Scientist: The starting design is a nanobody against a cupin domain-containing protein from Actinomycetes.

The target is: MKSGEVFAALAAEIAHEAVEGEERVSGAPTTGSLEIGTTVDGAELGVWEITPGVVRDVEVDEVFVVLAGSATIEFADGRPAIDVSAGSVVRLDAGMRTTWTVHETLRKIYVLPPSAG

The nanobody is: QLQLVESGGGLVQAGGSLRLSCTASGSALAMGWFRQGPGKEREFVAVINLRSGNTYYVDSVKGRFTISRDNAKNTLYLQMNSLKSEDTAVYYCAAIVYEDGGWHDYWGKGTRVTVSS

In silico complex, binder last:
Amino acid sequence: MKSGEVFAALAAEIAHEAVEGEERVSGAPTTGSLEIGTTVDGAELGVWEITPGVVRDVEVDEVFVVLAGSATIEFADGRPAIDVSAGSVVRLDAGMRTTWTVHETLRKIYVLPPSAG
Amino acid sequence: QLQLVESGGGLVQAGGSLRLSCTASGSALAMGWFRQGPGKEREFVAVINLRSGNTYYVDSVKGRFTISRDNAKNTLYLQMNSLKSEDTAVYYCAAIVYEDGGWHDYWGKGTRVTVSS
């Protein structure tokens, strides 16, 4: 992404793949992502999308903003579940074990810390 | 029971490079590396989400170490560049799995890395 460029995150086309194996709890969810770019210090920005269903994941360190859709995120460590929808800003720590119940196709912008420096 | 077998450890000069491998007997949601130096507690090094490819590193290795995976071979790698004496440790492969209705952590037996000055 070049300086001064606008990325239309809500309208972007994202190719999806099915969630399979032990990651899929129920339904037929599909997911995909598209990298937007990197900051000067190497943090990655991207768009991620998932369709309705229930999935498990192991998180990496990230902050994300929900653009559309809704989900409930449950945590294996027993902390309270959270409900997220358009406008939600969420922090997830690396190593968190989560279950996402996706109610409506959810699209988020995420920021990941620099991976390789 | 997921089995993890590390390899690639050895003696290397400071400033040198080494690549560790970890072969897994099955699938996981995430895999990573931990290390335990002489007289120290085990510390986190790096993690990769096996579906998304997203990574996270401890600050002391950012820009020097790269975690990656060969999907076809069920093998995790840690490329270690610009090695320092403080990187001397036993390096452990770890995996996070959801199976049989629960979360499980699996550990390899470790591979020793010695960095000489």
């Amino acid at each position: 992404m070049k300086s001064g460029e606008v990325f239309a995150a809500l309208a972007a086309e994202i190719a999806h793949e099915a969630v399979e194996g032990e990651e899929r709890v129920s339904g037929a969810p599909t997911t995909g992502s598209l990298e937007i770019g990197t900051t000067v210090d190497g943090a990655e920005l991207g768009v991620w999308e998932i369709t309705p269903g229930v999935v498990r994941d192991v998180e990496v360190d990230e902050v994300f903003v929900v653009l559309a859709g809704s989900a409930t995120i449950e945590f294996a460590d027993g902390r309270p579940a959270i409900d997220v929808s358009a406008g939600s800003v969420v922090r997830l720590d690396a190593g968190m074990r989560t279950t996402w119940t996706v109610h409506e196709t959810l699209r988020k912008i995420y920021v990941l810390p620099p991976s390789a420096g | 029971q997921l089995q993890l077998v590390e390899s690639g450890g050895g003696l290397v000069q400071a400033g040198g490079s080494l690549r560790l491998s970890c072969t897994a007997s099955g699938s996981a949601l995430a895999m990573g590396w931990f290390r335990q130096g002489p007289g120290k507690e085990r510390e986190f090094v790096a993690v990769i989400n096996l579906r998304s490819g997203n990574t996270y590193y401890v600050d002391s290795v950012k820009g020097r170490f790269t975690i990656s995976r060969d999907n076809a071979k069920n093998t995790l790698y840690l490329q270690m560049n610009s090695l320092k004496s403080e990187d001397t440790a036993v390096y452990y492969c770890a995996a996070i799995v959801y199976e049989d209705g629960g979360w499980h952590d699996y550990w390899g037996k470790g591979t020793r890395v010695t960095v000489s000055s």

How does it sit?

Colleague: The structures are computed, and every change in binding reflects a model's assessment of the interface rather than a measurement. Numbering runs sequentially along each chain, without an antibody scheme.

The binder gathers around a target strand carrying Arg56, Asp57 and Val58. Binder Asn49 hydrogen-bonds to Asp57 and the backbone of Val58, while binder Leu29, Ala30, Ile96, Tyr98 and Trp103 rest against that strand. Binder Arg51 forms salt bridges with target Glu23 and Asp57, as binder Asp105 does with target Arg97. To one side, binder Asn54 meets target Val60 and Leu112, and binder Tyr56 meets target Asp61, Ala94 and Pro113.

Scientist: Each step builds on the best so far, the working design. What happens with R51H and Y98Q?

Colleague: The variant scores far below the start. Histidine is shorter than arginine and mostly neutral, so it probably loses the salt bridges, while glutamine removes the ring lying against target Arg56. The variant cannot be placed reliably, and either change could be responsible.

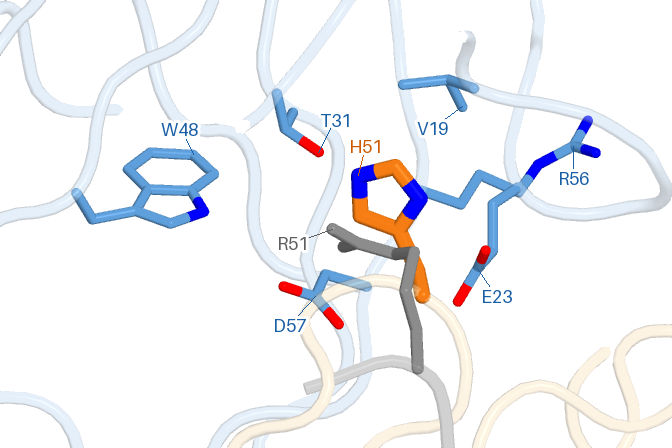
R51H near target Glu23 and Asp57, with the old side chain gray, the new one orange and target residues blue. These views use one predicted model apiece and draw its polar contacts as dashes; the description keeps to bonds found in a majority of the models.

Scientist: What about A30S with N54F?

Colleague: That pair underperforms in silico. Serine adds a hydroxyl beside nonpolar target Val58, and phenylalanine adds bulk beside target Val60 and Leu112. Either might fit poorly, but the new contacts are uncertain.

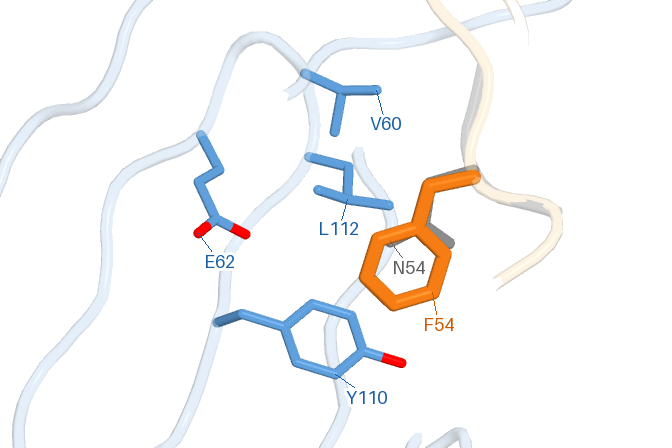
N54F beside target Val60, Tyr110 and Leu112.

Scientist: And W103F with D105A?

Colleague: They are predicted to diminish binding sharply. Binder Trp103 spans target Arg56, Val58, Ala76 and Arg97, and binder Asp105 pairs with that last arginine. A smaller ring and a missing charge plausibly undermine the same patch, though no dependable pose confirms it.

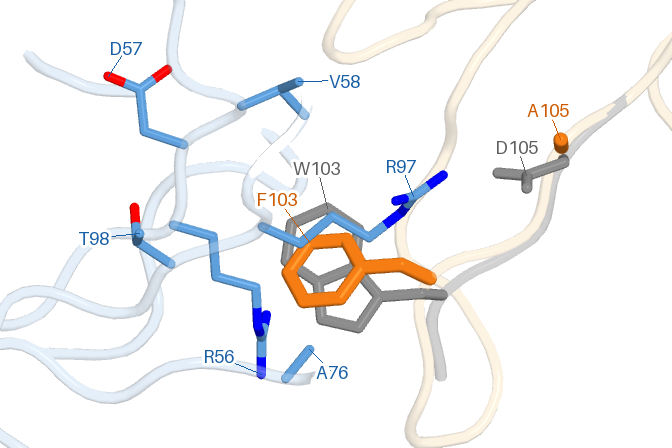
W103F and D105A laid onto the earlier pose, near target Arg56, Val58 and Arg97.

Scientist: How do R51L and Y56R fare?

Colleague: They score above the start and give us a new working design. Binder Leu51 gives up the salt bridges but still touches target Glu23 and Asp57, adding Val19 and Trp48, whose nonpolar surfaces may suit leucine. Binder Arg56 lies along target Val60 and Leu112 and hydrogen-bonds to the backbone of Pro113. Elsewhere, binder Asn54 trades target Val60 for Tyr110, and binder Leu29 leaves target Asp57 and Val58. The credit belongs to the pair.

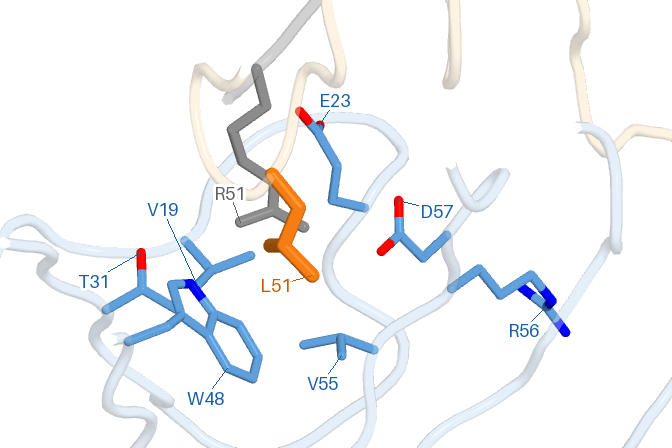
R51L among target Val19, Glu23, Trp48 and Asp57.

Scientist: What does S52L do?

Colleague: It underperforms the working design in silico. Binder Ser52 only grazes target Ser33 and Trp48, whereas leucine reaches Trp48, Tyr110 and Leu112. However, binder Asn54 loses its contact with target Tyr110, so the added bulk may displace a useful neighbor.

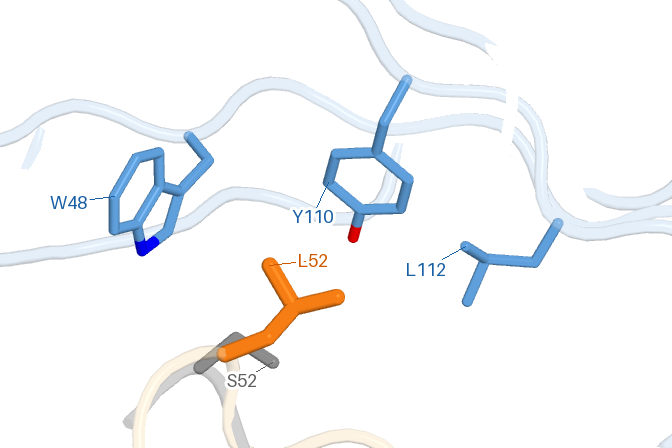
S52L beside target Trp48, Tyr110 and Leu112.

Scientist: Suppose it is S52D, together with L29M?

Colleague: That scores below the working design. Binder Met29 touches target Glu22, Glu23 and Arg56 just as leucine does, and binder Asp52 settles against target Trp48. Shielding a charge from water beside that ring could be costly, but the contacts single out neither change.

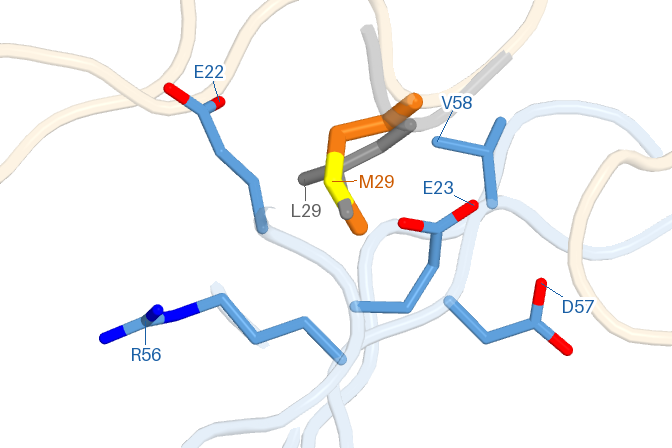
L29M near target Glu22, Glu23 and Arg56.

Scientist: What comes of L50F and I96T?

Colleague: They are predicted to boost binding greatly, and both carry forward. Binder Thr96 keeps isoleucine's contact with target Val58 and adds a hydrogen bond to target Arg97. With a methyl and a hydroxyl, threonine seems suited to this mixed surface. Binder Phe50, like the leucine it replaces, only brushes target Glu23. The hydrogen bond is the visible gain, but this step does not isolate its contribution.

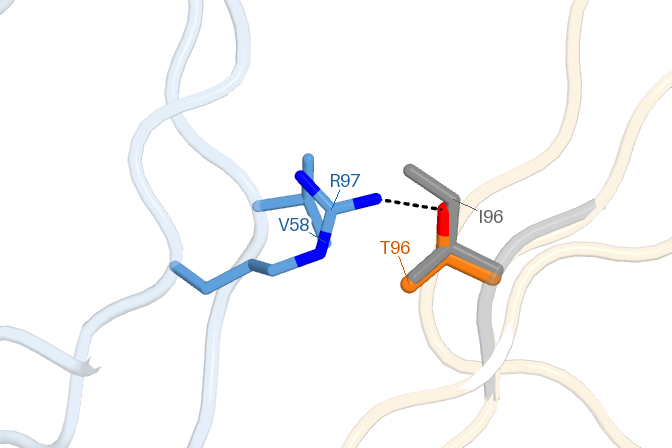
I96T beside target Val58 and Arg97.

Scientist: And L29N alone?

Colleague: It outperforms the working design in silico and is kept. Leucine touches target Glu22, Glu23 and Arg56, while asparagine confines itself to Glu22 and hydrogen-bonds to its backbone. Target Glu23 now gains firmer contact with binder Phe50 and a salt bridge with binder Arg69, although binder Trp103 loses target Ala76. A compact polar residue may let this acidic loop settle against the binder.

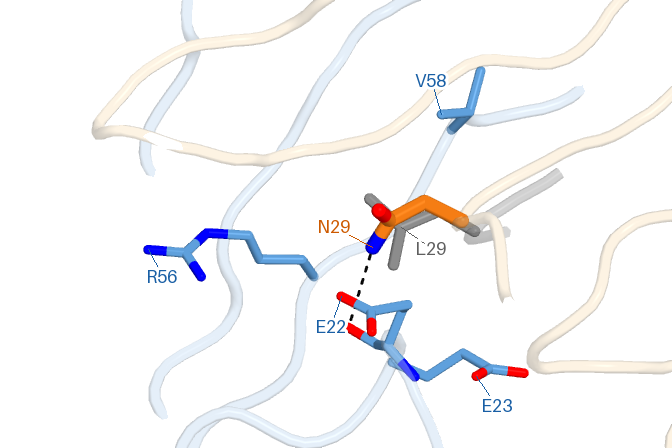
L29N near target Glu22, Glu23 and Arg56.

Scientist: How about L51I with R56Y?

Colleague: The pair scores far below the working design. Binder Leu51 by now touches target Val19, Glu23, Thr31, Trp48, Val55 and Asp57. Isoleucine, which branches nearer the backbone, loses Val19 and Trp48, though its backbone hydrogen-bonds to Thr31. Binder Tyr56 keeps target Val60 and Leu112 but loses Ala116 and the bond to Pro113. Binder Thr96 also loses its bond to target Arg97, so the cost may be spread across the interface.

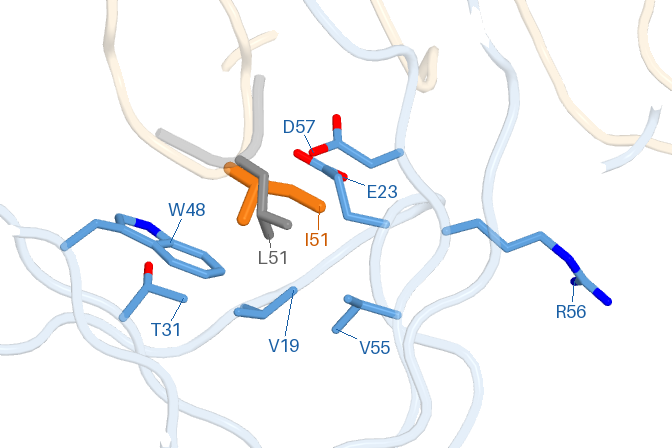
L51I among target Val19, Thr31, Trp48 and Val55.

Scientist: What do Y98S and W103E give?

Colleague: They are predicted to diminish binding greatly. Both of the binder's original rings rest on target Arg56, and the tryptophan also covers target Val58 and Arg97. Glutamate might seem a natural partner for those arginines, but no trustworthy arrangement emerges. My inference is that charge cannot replace the lost aromatic surface.

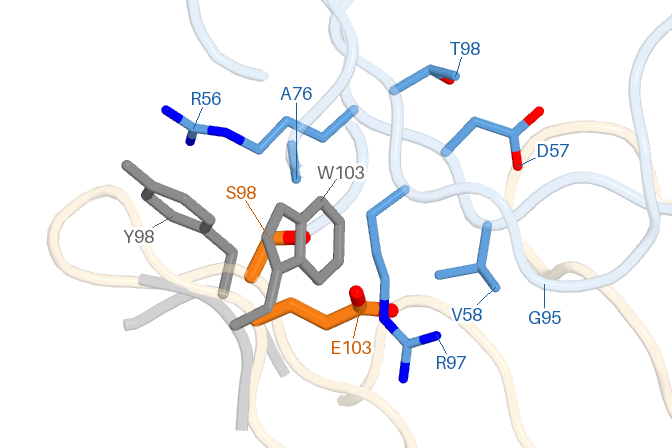
W103E and Y98S laid onto the earlier pose, near target Arg56, Val58 and Arg97.

Scientist: And T96H?

Colleague: It scores below the working design. Histidine, like threonine, touches target Val58 and hydrogen-bonds to target Arg97, so the contacts do not explain the drop. The smaller threonine may simply fit more comfortably.

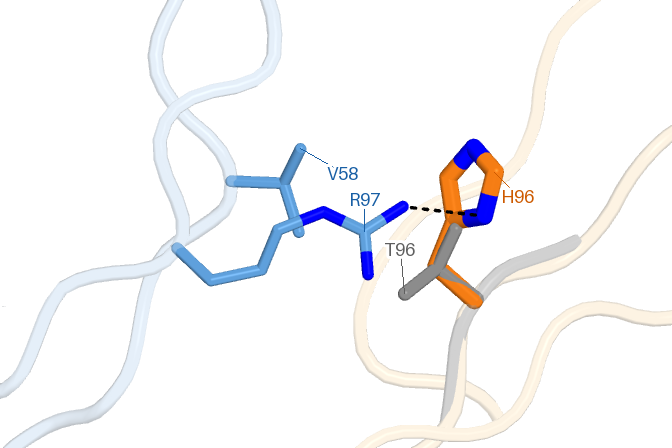
T96H beside target Val58 and Arg97.

Scientist: What if R56Y comes with D105A?

Colleague: That variant heavily underperforms in silico. It removes the binder arginine that bonds to target Pro113 and the aspartate that pairs with target Arg97. Its placement is unresolved, but weakening separate polar anchors at once is a plausible cause.

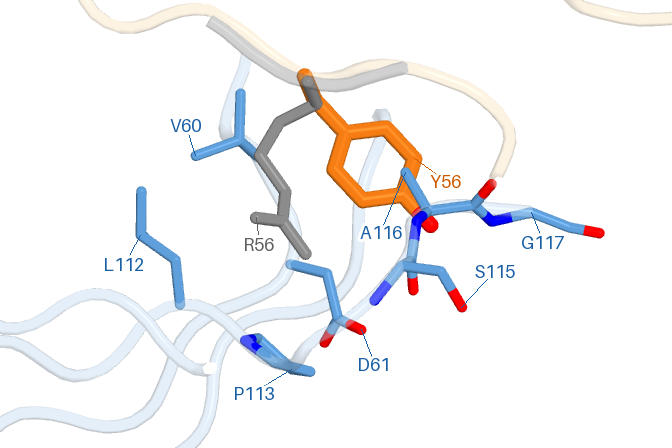
R56Y laid onto the earlier pose, near target Val60, Leu112 and Pro113.

Scientist: What about N29L and L51R?

Colleague: Together they score far below the working design. Restoring these starting residues gives up the asparagine bonded to target Glu22 and the leucine nestled against target Val19 and Trp48. The pose is too uncertain to say whether the original salt bridges return, but the result agrees with the earlier gains.

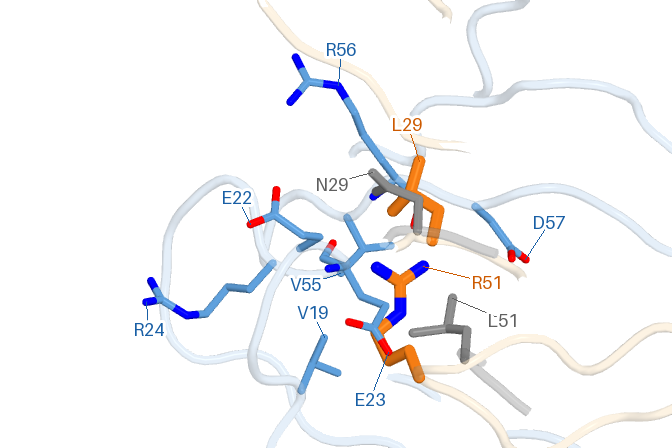
L51R and N29L laid onto the earlier pose, near target Val19, Glu22, Glu23 and Asp57.

Scientist: How does N29R do?

Colleague: It is predicted to diminish binding substantially. Arginine keeps the bond to the backbone of target Glu22 and even adds a salt bridge with that residue. But it also reaches target Glu23 and brings its positive charge close to target Arg56, while binder Phe50 and Arg69 lose their hold on Glu23. Repulsion and displaced neighbors probably outweigh the new bridge.

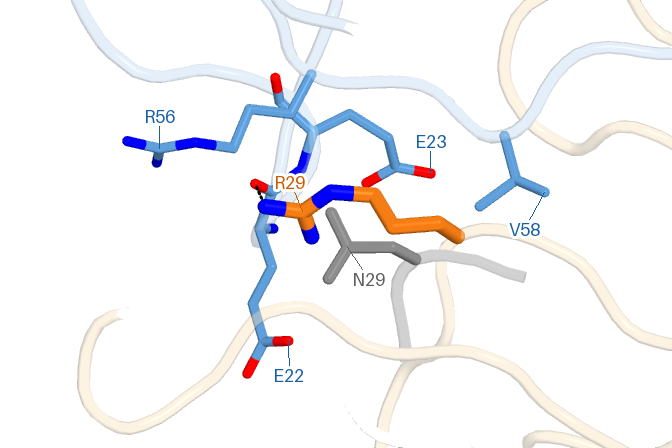
N29R near target Glu22, Glu23 and Arg56.

Scientist: And V47D?

Colleague: It underperforms by a wide margin in silico. Binder Val47 only skims target Val60, and aspartate finds no consistent partner. Binder Arg56, however, loses target Val60, Leu112 and the bond to Pro113. Binder Asp59 gains contact and a backbone hydrogen bond with target Ala116, evidently too little to compensate. Perhaps the new negative charge draws the binder's arginine out of position.

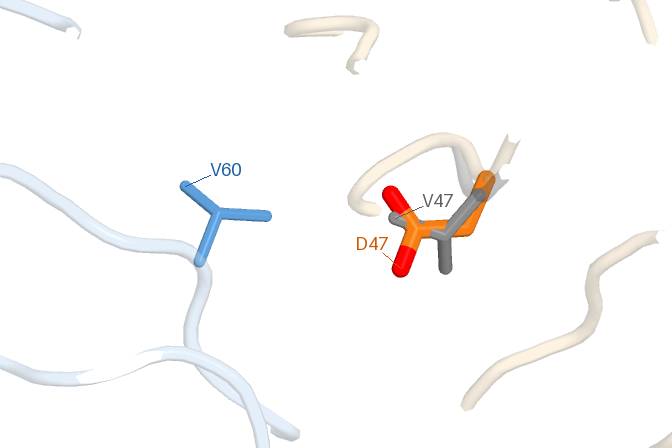
V47D beside target Val60.

Scientist: What happens with A30M and W103E?

Colleague: They score far below the working design. Binder Ala30 and Trp103 both touch target Val58. Methionine may crowd it while glutamate strips away its nonpolar cover, although the modelled complex is too doubtful to show either effect.

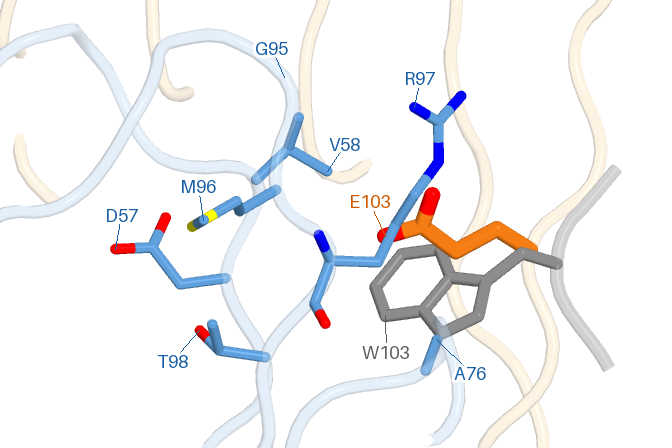
W103E laid onto the earlier pose, near target Val58, Ala76 and Arg97.

Scientist: And A30R with R56Y?

Colleague: The combination is predicted to diminish binding steeply. It puts a long, charged side chain where alanine meets target Val58, and removes the arginine bonded to target Pro113. Both could hurt, but without a credible pose the cause stays open.

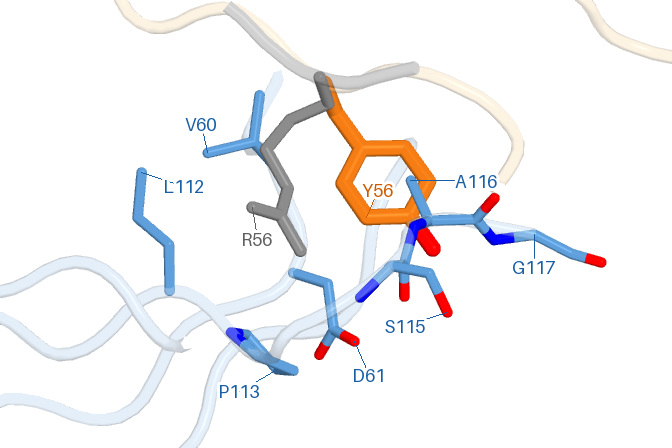
R56Y laid onto the earlier pose, near target Leu112, Pro113 and Ala116.

Scientist: Which design is best overall?

Colleague: The one carrying L29N, L50F, R51L, Y56R and I96T. It scores far above the start, and its interface is predicted with confidence.

Its sequence is: QLQLVESGGGLVQAGGSLRLSCTASGSANAMGWFRQGPGKEREFVAVINFLSGNTRYVDSVKGRFTISRDNAKNTLYLQMNSLKSEDTAVYYCAATVYEDGGWHDYWGKGTRVTVSS

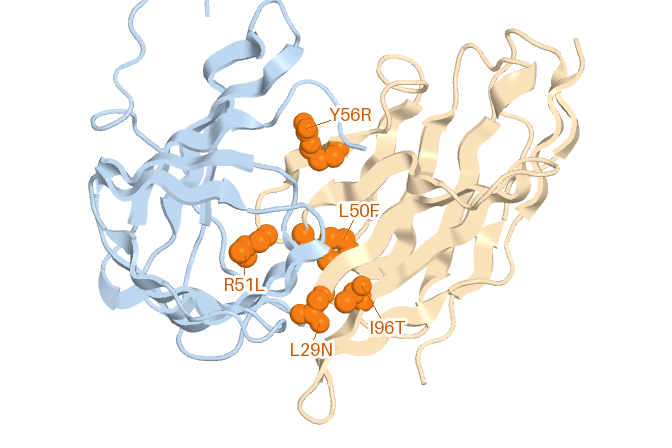
The whole final complex, with the target pale blue, the binder pale orange and side chains that differ from the start as orange spheres.

Scientist: So what does this target want from a binder?

Colleague: The predictions favor aromatic cover around target Arg56, Val58 and Arg97, supplied by binder Tyr98 and Trp103, with a small Ala30 alongside. Short polar binder residues complete that center: Asn49 bonds to the target strand, while Thr96 and Asp105 engage target Arg97.

On the flanks, they favor binder Leu51 against target Val19 and Trp48, and binder Arg56, whose long chain lies over target Val60 and Leu112 while bonding to the Pro113 backbone. At the acidic loop, compact binder Asn29 bonds to target Glu22 and seems to leave Glu23 available to binder Phe50 and Arg69. Single changes support Asn29 and Thr96 directly, while most other preferences rest on paired changes or modelled contacts alone.

They disfavor shrinking the binder's central aromatics, adding bulk at its positions 30, 52 or 96, and introducing arginine at 29 or aspartate at 47. Above all, they favor new contacts that leave the neighboring interactions intact.